Engineer: A lone tyrosine is the only aromatic residue in this site on a tail assembly chaperone from Bacillales, and the binder facing it is a helical minibinder.

Target sequence: MAILNIKDTEHKAKCAFKFDKWADEKYNDEDKKGNKAGGFMNIYNNLLEFETKYLVAFWDCALAYLGKGKPSLSEIEDAIEERIEEDGDTEKLIKEAFNELTDSGFFKMKAKKYWKNLEILKDTGKDDEEKAENLKMYNMIQESRNAMKE

Starting binder: ETISEFRKFFGKLSAGSKIRLLGVLSRALDAIDDDDDADEDDIEEKLDEAYERFIEDYLDDEELERLRRAV

Predicted structure:
């Protein structure tokens, strides 16, 4: 259970319908033609890269269920900065956010599908050089995934 | 430069572009994973289309030029 203290109040992350909708509206990855890849996957992938901007995105979405009681983006940013100062880096916060999504009953199957697709990628390639590059991609992201479990 | 040549330069992409590429490739495989009869040719076709989309729609001109110079 991921928890963030904001103005002396504990706030629990909720990774369900309101998270998904908020992510698609504010944090979707859009190409030049306006096609959208999905806000959840955008946040999920960028947490694997330890992007602090997407730690903020995670909490912005995870608190969307509070409606009018939701802390402002500035208040969320301030709380995250305070936690980073206490922790000494972003590592614990990023891991908490990533694992909350991975273990969420709402997002678990999307996360499993992502990793299953990467298993397919590992075994593909038209020649030995492409196979080696696909394996490099797989190994890079698996290393990030394994770091989240520590 | 062909799409085949771009598939061999993953290591030269920026960190952000690597993550974005992985997302694009994974999404291209969503439909194939639901079809047990999909063969290697179908998989490679979807990956080629995904790389083409990534290069055309996601890479900016600066990163594309950096990749060309690194070759």
């Amino acid at each position: 259970m991921a928890i963030l203290n904001i103005k002396d109040t504990e706030h629990k992350a909720k990774c369900a319908f309101k998270f998904d909708k908020w992510a698609d509206e504010k944090y979707n990855d859009e190409d030049k033609k306006g096609n959208k890849a999905g806000g959840f996957m955008n946040i999920y992938n960028n947490l694997l890269e330890f992007e602090t901007k997407y730690l903020v995105a995670f909490w912005d979405c995870a608190l969307a269920y509070l409606g009018k009681g939701k802390p402002s983006l500035s208040e969320i940013e301030d709380a995250i900065e305070e936690r980073i100062e206490e922790d000494g880096d972003t590592e614990k916060l990023i891991k908490e956010a990533f694992n909350e999504l991975t273990d969420s009953g709402f997002f678990k199957m999307k996360a499993k599908k992502y990793w299953k697709n990467l298993e397919i990628l590992k075994d593909t390639g038209k020649d030995d050089e492409e196979k080696a590059e696909n394996l490099k991609m797989y190994n890079m992201i698996q290393e990030s995934r394994n770091a989240m479990k520590e | 430069e062909t799409i085949s040549e771009f598939r061999k330069f993953f290591g030269k992409l920026s960190a952000g572009s690597k993550i974005r590429l992985l997302g694009v490739l994974s999404r291209a495989l969503d439909a194939i994973d639901d079809d047990d009869d999909a063969d290697e040719d179908d998989i490679e076709e979807k990956l080629d289309e995904a790389y083409e989309r990534f290069i055309e729609d996601y890479l900016d001109d600066e990163e594309l030029e950096r990749l060309r110079r690194a070759v």

Analyst: Every structure here, and every gain or loss in binding, is a computed prediction that no measurement confirms.

Engineer: Is R27G in the binder likely to hurt the interaction?

Analyst: Yes, it is predicted to hurt. R27, in the binder's second helix, rests against target A37, while glycine holds no lasting contact. Binder D30 also loses its backbone hydrogen bond to target K113. Glycine probably costs both packing and helix stability, and the starting design stays.

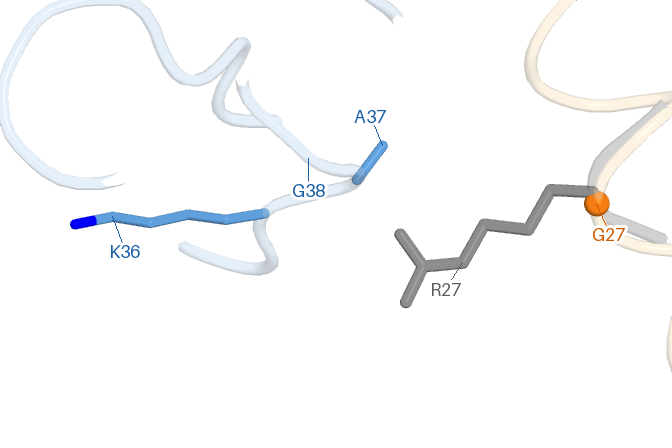
R27G near target K36, A37 and G38, with the old side chain gray, the new one orange and target residues blue. Here and below, any dashes link polar atoms that lie close in one sampled model; the text counts only contacts that most of the models share.

Engineer: Is binding lost with I3K+E44N?

Analyst: No, predicted binding is about the same. Binder position 3, in the first helix, has no stable target contact either way. In the third helix, N44 removes a negative charge near target E130 but gives up a hydrogen bond to the target's G125 backbone, perhaps an even trade. Neither change is kept.

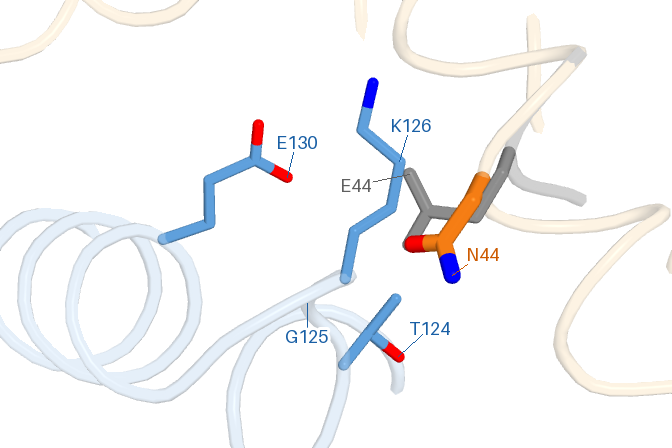
E44N beside target T124, G125, K126 and E130.

Engineer: Evaluate the effect of Y58N on affinity.

Analyst: Predicted affinity decreases sharply. Y58, at the end of the binder's third helix, lies against target D31, and the variant cannot be placed reliably on the target. The ring may supply a broad surface that asparagine lacks. Y58 stays.

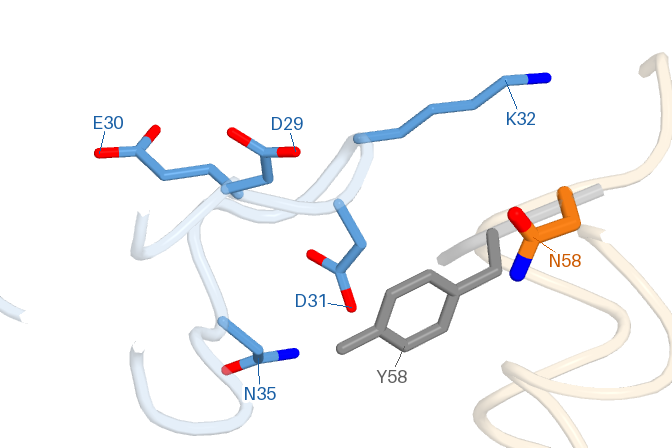
Y58N with target D29, D31, K32 and N35.

Engineer: Could F10Y+G16R+L22N+E44N weaken the interaction?

Analyst: Unlikely; it is predicted to strengthen it. In the first helix, binder Y10 keeps target M137 and M140 and adds I141, though a backbone hydrogen bond to E133 goes. In the second, R16 grazes target D29, and N22 keeps target I141 but leaves M137. Binder N44 now hydrogen-bonds to target T124. Wider hydrophobic coverage may help, but no single change can be credited. This becomes the best design so far.

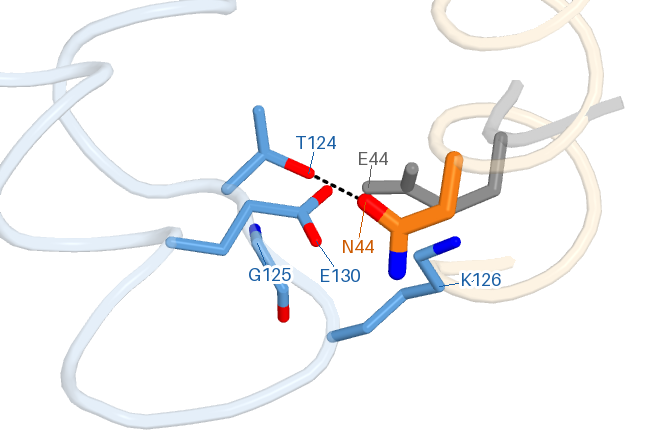
E44N among target T124, G125, K126 and E130.

Engineer: What happens to affinity when R20N is introduced?

Analyst: Modelled affinity falls. R20, in the binder's second helix, forms a salt bridge with target D29, whereas asparagine makes a hydrogen bond to target D31. This acidic loop seems to prefer a long, positive side chain, and R20 stays.

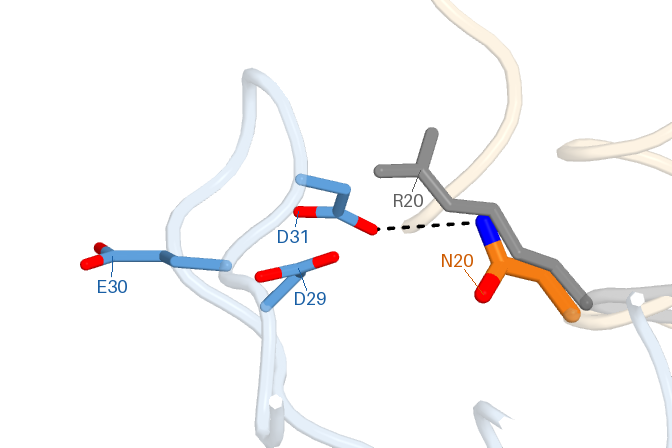
R20N facing target D29, E30 and D31.

Engineer: Is R7H+L21N+L29V+Y58F enhancing, neutral or detrimental?

Analyst: Strongly detrimental in the prediction, with no dependable bound arrangement. Beforehand, binder R7 forms a salt bridge with target E130, L21 touches target M137, L29 covers target N117 and I120, and Y58 meets target D31. Lost charge and hydrophobic bulk may both matter, but the changes cannot be separated. All are dropped.

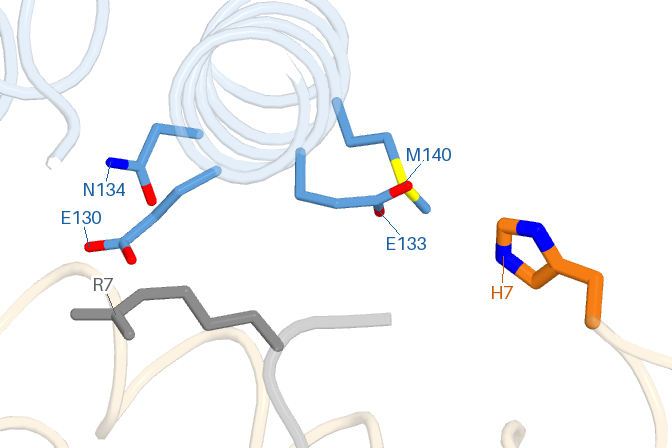
R7H, laid onto the earlier design's pose, near target E130, E133, N134 and M140.

Engineer: Is A15L+I19M+L25V+D48E likely to hurt?

Analyst: Yes, weaker binding is expected. In the binder's second helix, L15 only brushes target E49, M19 loses the isoleucine's contact with target N46, and V25 shifts from target M137 to L118. In the third, E48 preserves the salt bridge to target K126. The second helix may fit less snugly, and none of these is kept.

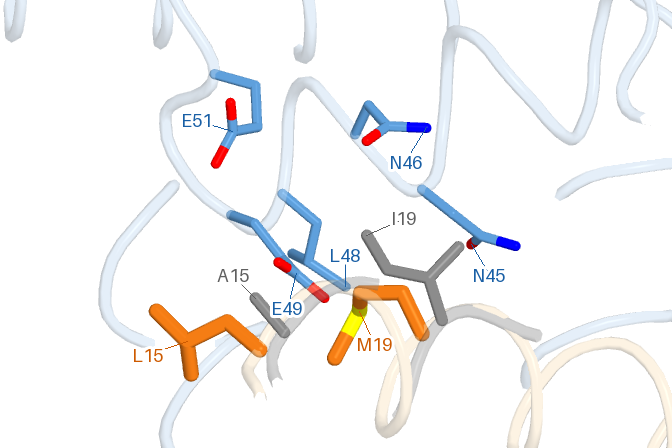
I19M and A15L near target N45, N46 and E49.

Engineer: Is binding lost with G23I?

Analyst: No, predicted binding is gained. This glycine in the binder's second helix hardly reaches target Y114, while isoleucine sits against target M41, plausibly filling a hydrophobic gap. Binder R20 adds a salt bridge to target D31 and hydrogen bonds to the D29 and N35 backbones, although binder E56 loses its hold on the same loop. I23 joins the best design so far.

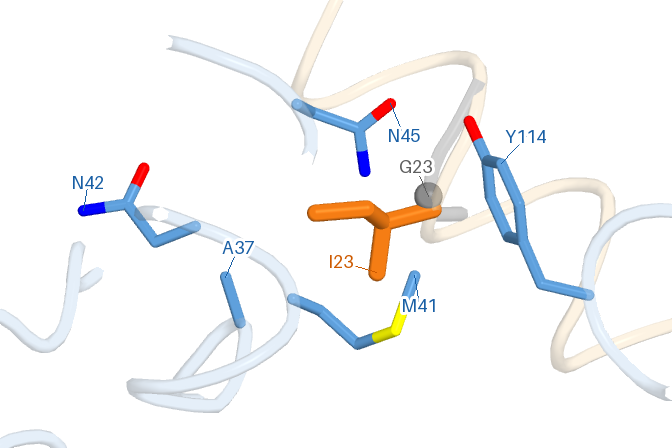
G23I with target A37, M41, N42, N45 and Y114.

Engineer: Evaluate the effect of G11D+L29H.

Analyst: Computed affinity decreases greatly. Binder D11, in the first helix, presses on target M140. H29, in the second, retains target N117 and I120 and adds a hydrogen bond to N117. Those contacts alone don't explain the drop, though polar groups beside methionine and isoleucine may pay a price for shedding water. Both changes are discarded.

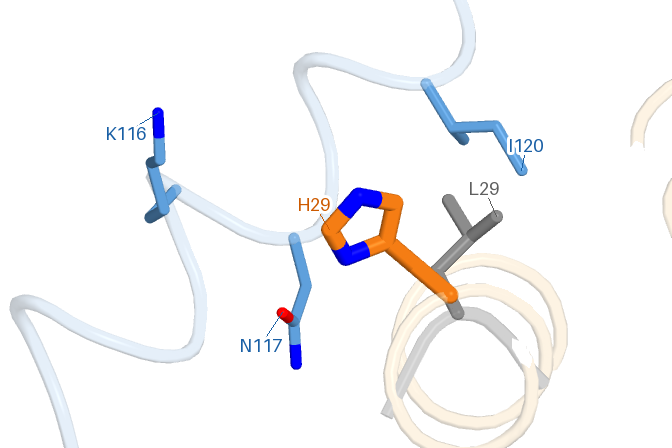
L29H beside target K116, N117 and I120.

Engineer: Could L47D+D57F weaken the interaction?

Analyst: Yes, it is predicted to weaken it severely, leaving no trustworthy placement. In the binder's third helix, L47 leans on target L121, while D57 pairs its backbone with target K32 and its charge with K33. The variant puts a charge at a hydrophobic contact and removes one from a salt bridge, so either change could be responsible. Neither carries forward.

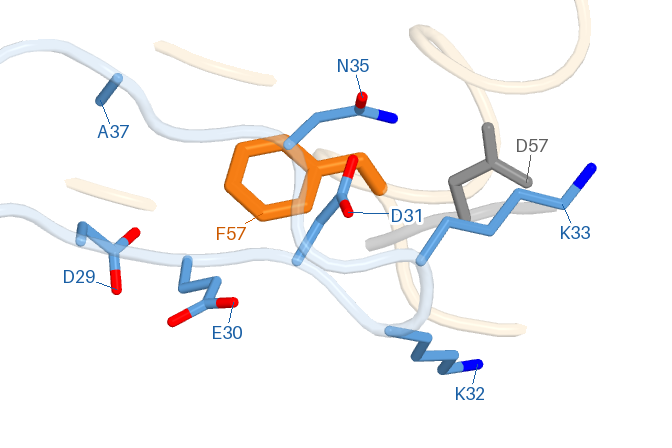
D57F, laid onto the earlier design's pose, near target D31, K32 and K33.

Engineer: What happens to affinity with K8V+R27E?

Analyst: Predicted affinity falls steeply. In the binder's first helix, V8 still touches target E133 but loses the lysine's salt bridge to E129. Binder E27 gives up the arginine's hydrogen bonds to the backbone of target K36 and A37, which a carboxylate cannot donate. Both losses may contribute, and K8 and R27 stay.

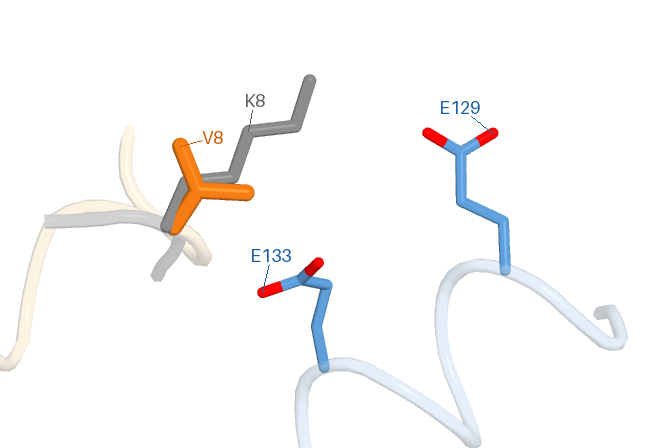
K8V facing target E129 and E133.

Engineer: Classify D30S: enhancing, neutral or detrimental?

Analyst: Detrimental, as modelled. D30, late in the binder's second helix, hydrogen-bonds to target N117, while serine only skims target K113 and N117. It is probably too short to keep that bond, and D30 remains.

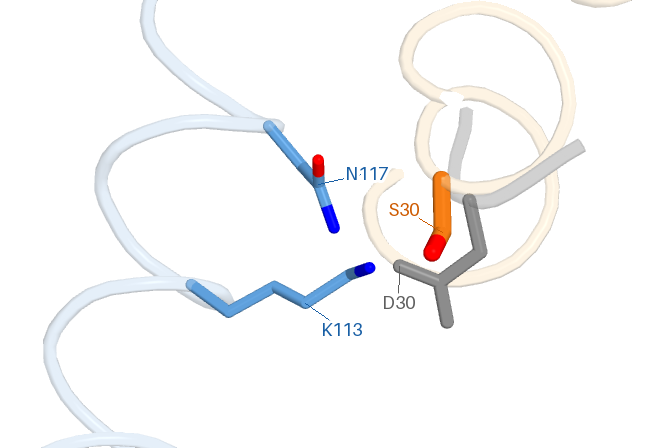
D30S with target K113 and N117.

Engineer: Is L59M likely to hurt the interaction?

Analyst: No, it is expected to stay about the same. This binder loop position hydrogen-bonds to target K32 through its backbone with either residue, which may be why the swap matters little. L59 is retained.

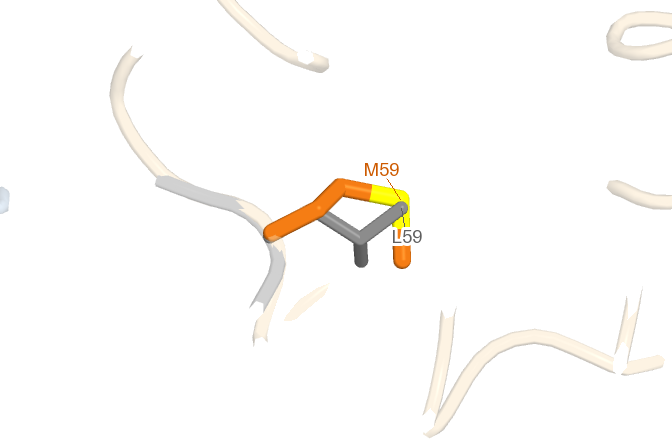
L59M, with no target residue close enough to be drawn.

Engineer: Is binding lost with R20Q+D30E+D42A?

Analyst: Yes, predicted binding declines. Binder Q20 loses the arginine's salt bridges to target D29 and D31 and its bonds to the loop backbone. Binder E30 touches target K113 and N117 without the hydrogen bond, and position 42, in the third helix, has no lasting contact either way. This echoes R20N and D30S, though each change's share is unknown. The variant is set aside.

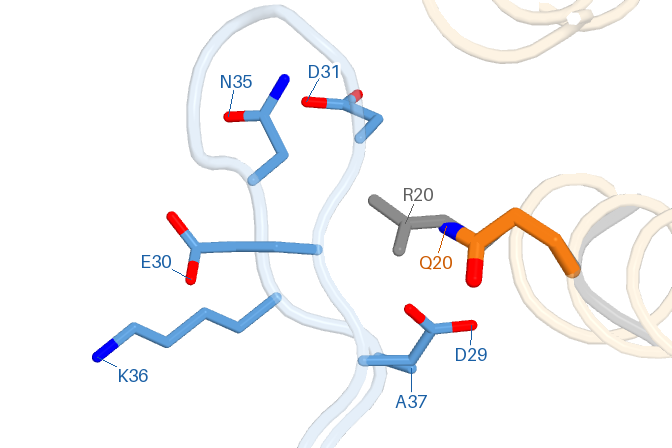
R20Q near target D29, D31, N35 and A37.

Engineer: Evaluate the effect of K18R+E40Q.

Analyst: Predicted affinity increases. In the binder's second helix, R18 turns a faint contact with target E49 into a salt bridge. In the third, Q40 replaces glancing contacts with a hydrogen bond to target T124. Arginine's reach and glutamine's amide could each help, and both enter the best design so far.

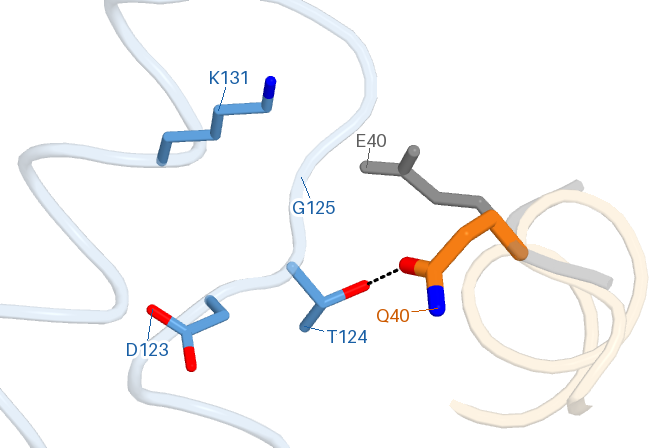
E40Q beside target D123, T124, G125 and K131.

Engineer: Could T2I+D33A+L47I weaken the interaction?

Analyst: Unlikely; the modelled interaction strengthens. The changed residues' contacts don't show why: binder I2, in the first helix, has no stable partner, A33, in the second, just grazes target N117, and I47 meets target L121 more lightly than leucine does. Elsewhere, binder D30 gains a salt bridge to target K113 and binder R27 settles onto target A37, so the benefit may be indirect. All three changes are kept.

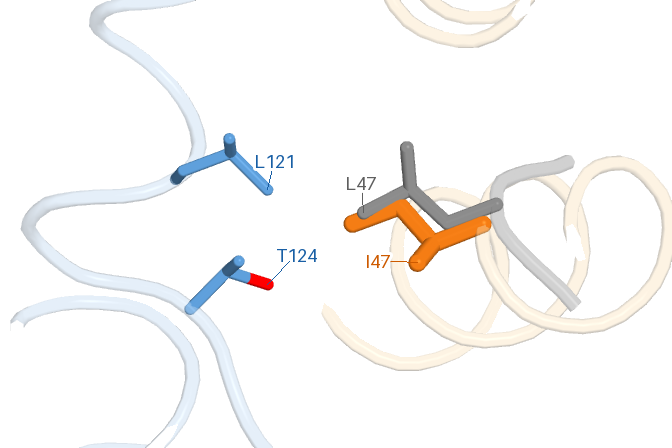
L47I next to target L121 and T124.

Engineer: Which design is best overall?

Analyst: That last variant, which carries T2I+F10Y+G16R+K18R+L22N+G23I+D33A+E40Q+E44N+L47I. It is predicted to bind far better than the start, with a confidently modelled interface.

Final binder: EIISEFRKFYGKLSARSRIRLNIVLSRALDAIADDDDADQDDINEKIDEAYERFIEDYLDDEELERLRRAV

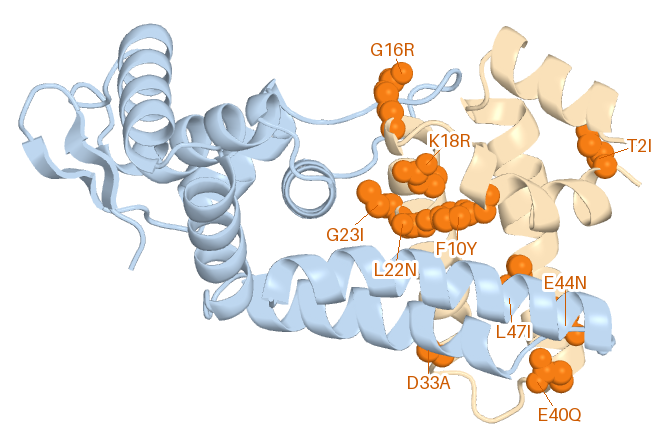
The whole final complex, target pale blue and binder pale orange, with side chains that differ from the start as orange spheres.

Engineer: What does this target want from a binder?

Analyst: The predictions favor long, positive side chains facing its acidic patches: binder R7 and K8 at target E130 and E129, binder R16 and R20 at the target's D29 loop, and binder R18 at target E49. Binder R27 donates hydrogen bonds to the backbone of target K36 and A37.

Between these, they favor hydrophobic bulk: binder Y10 on target M137, M140 and I141, binder I23 on target M41, and binder L29 on target I120. Binder I19 lies across target N45 and N46, while the target's lone tyrosine, Y114, is met by the smaller binder residues N22 and S26.

At the edges, they favor polar groups of the proper reach, with binder D30 at target K113 and N117, and binder amides Q40 and N44 at target T124. Binder D57 and the aromatic Y58 hold the target loop from D29 to K33, helped by the backbone at binder position 59, where leucine and methionine fare alike.

Single changes give the clearest support to binder R20, I23, R27, D30 and Y58, and the predictions argue against shrinking them. Less certainly, since the changes come in groups, they also disfavor removing salt bridges or putting charged or polar side chains at binder positions 11, 29 and 47.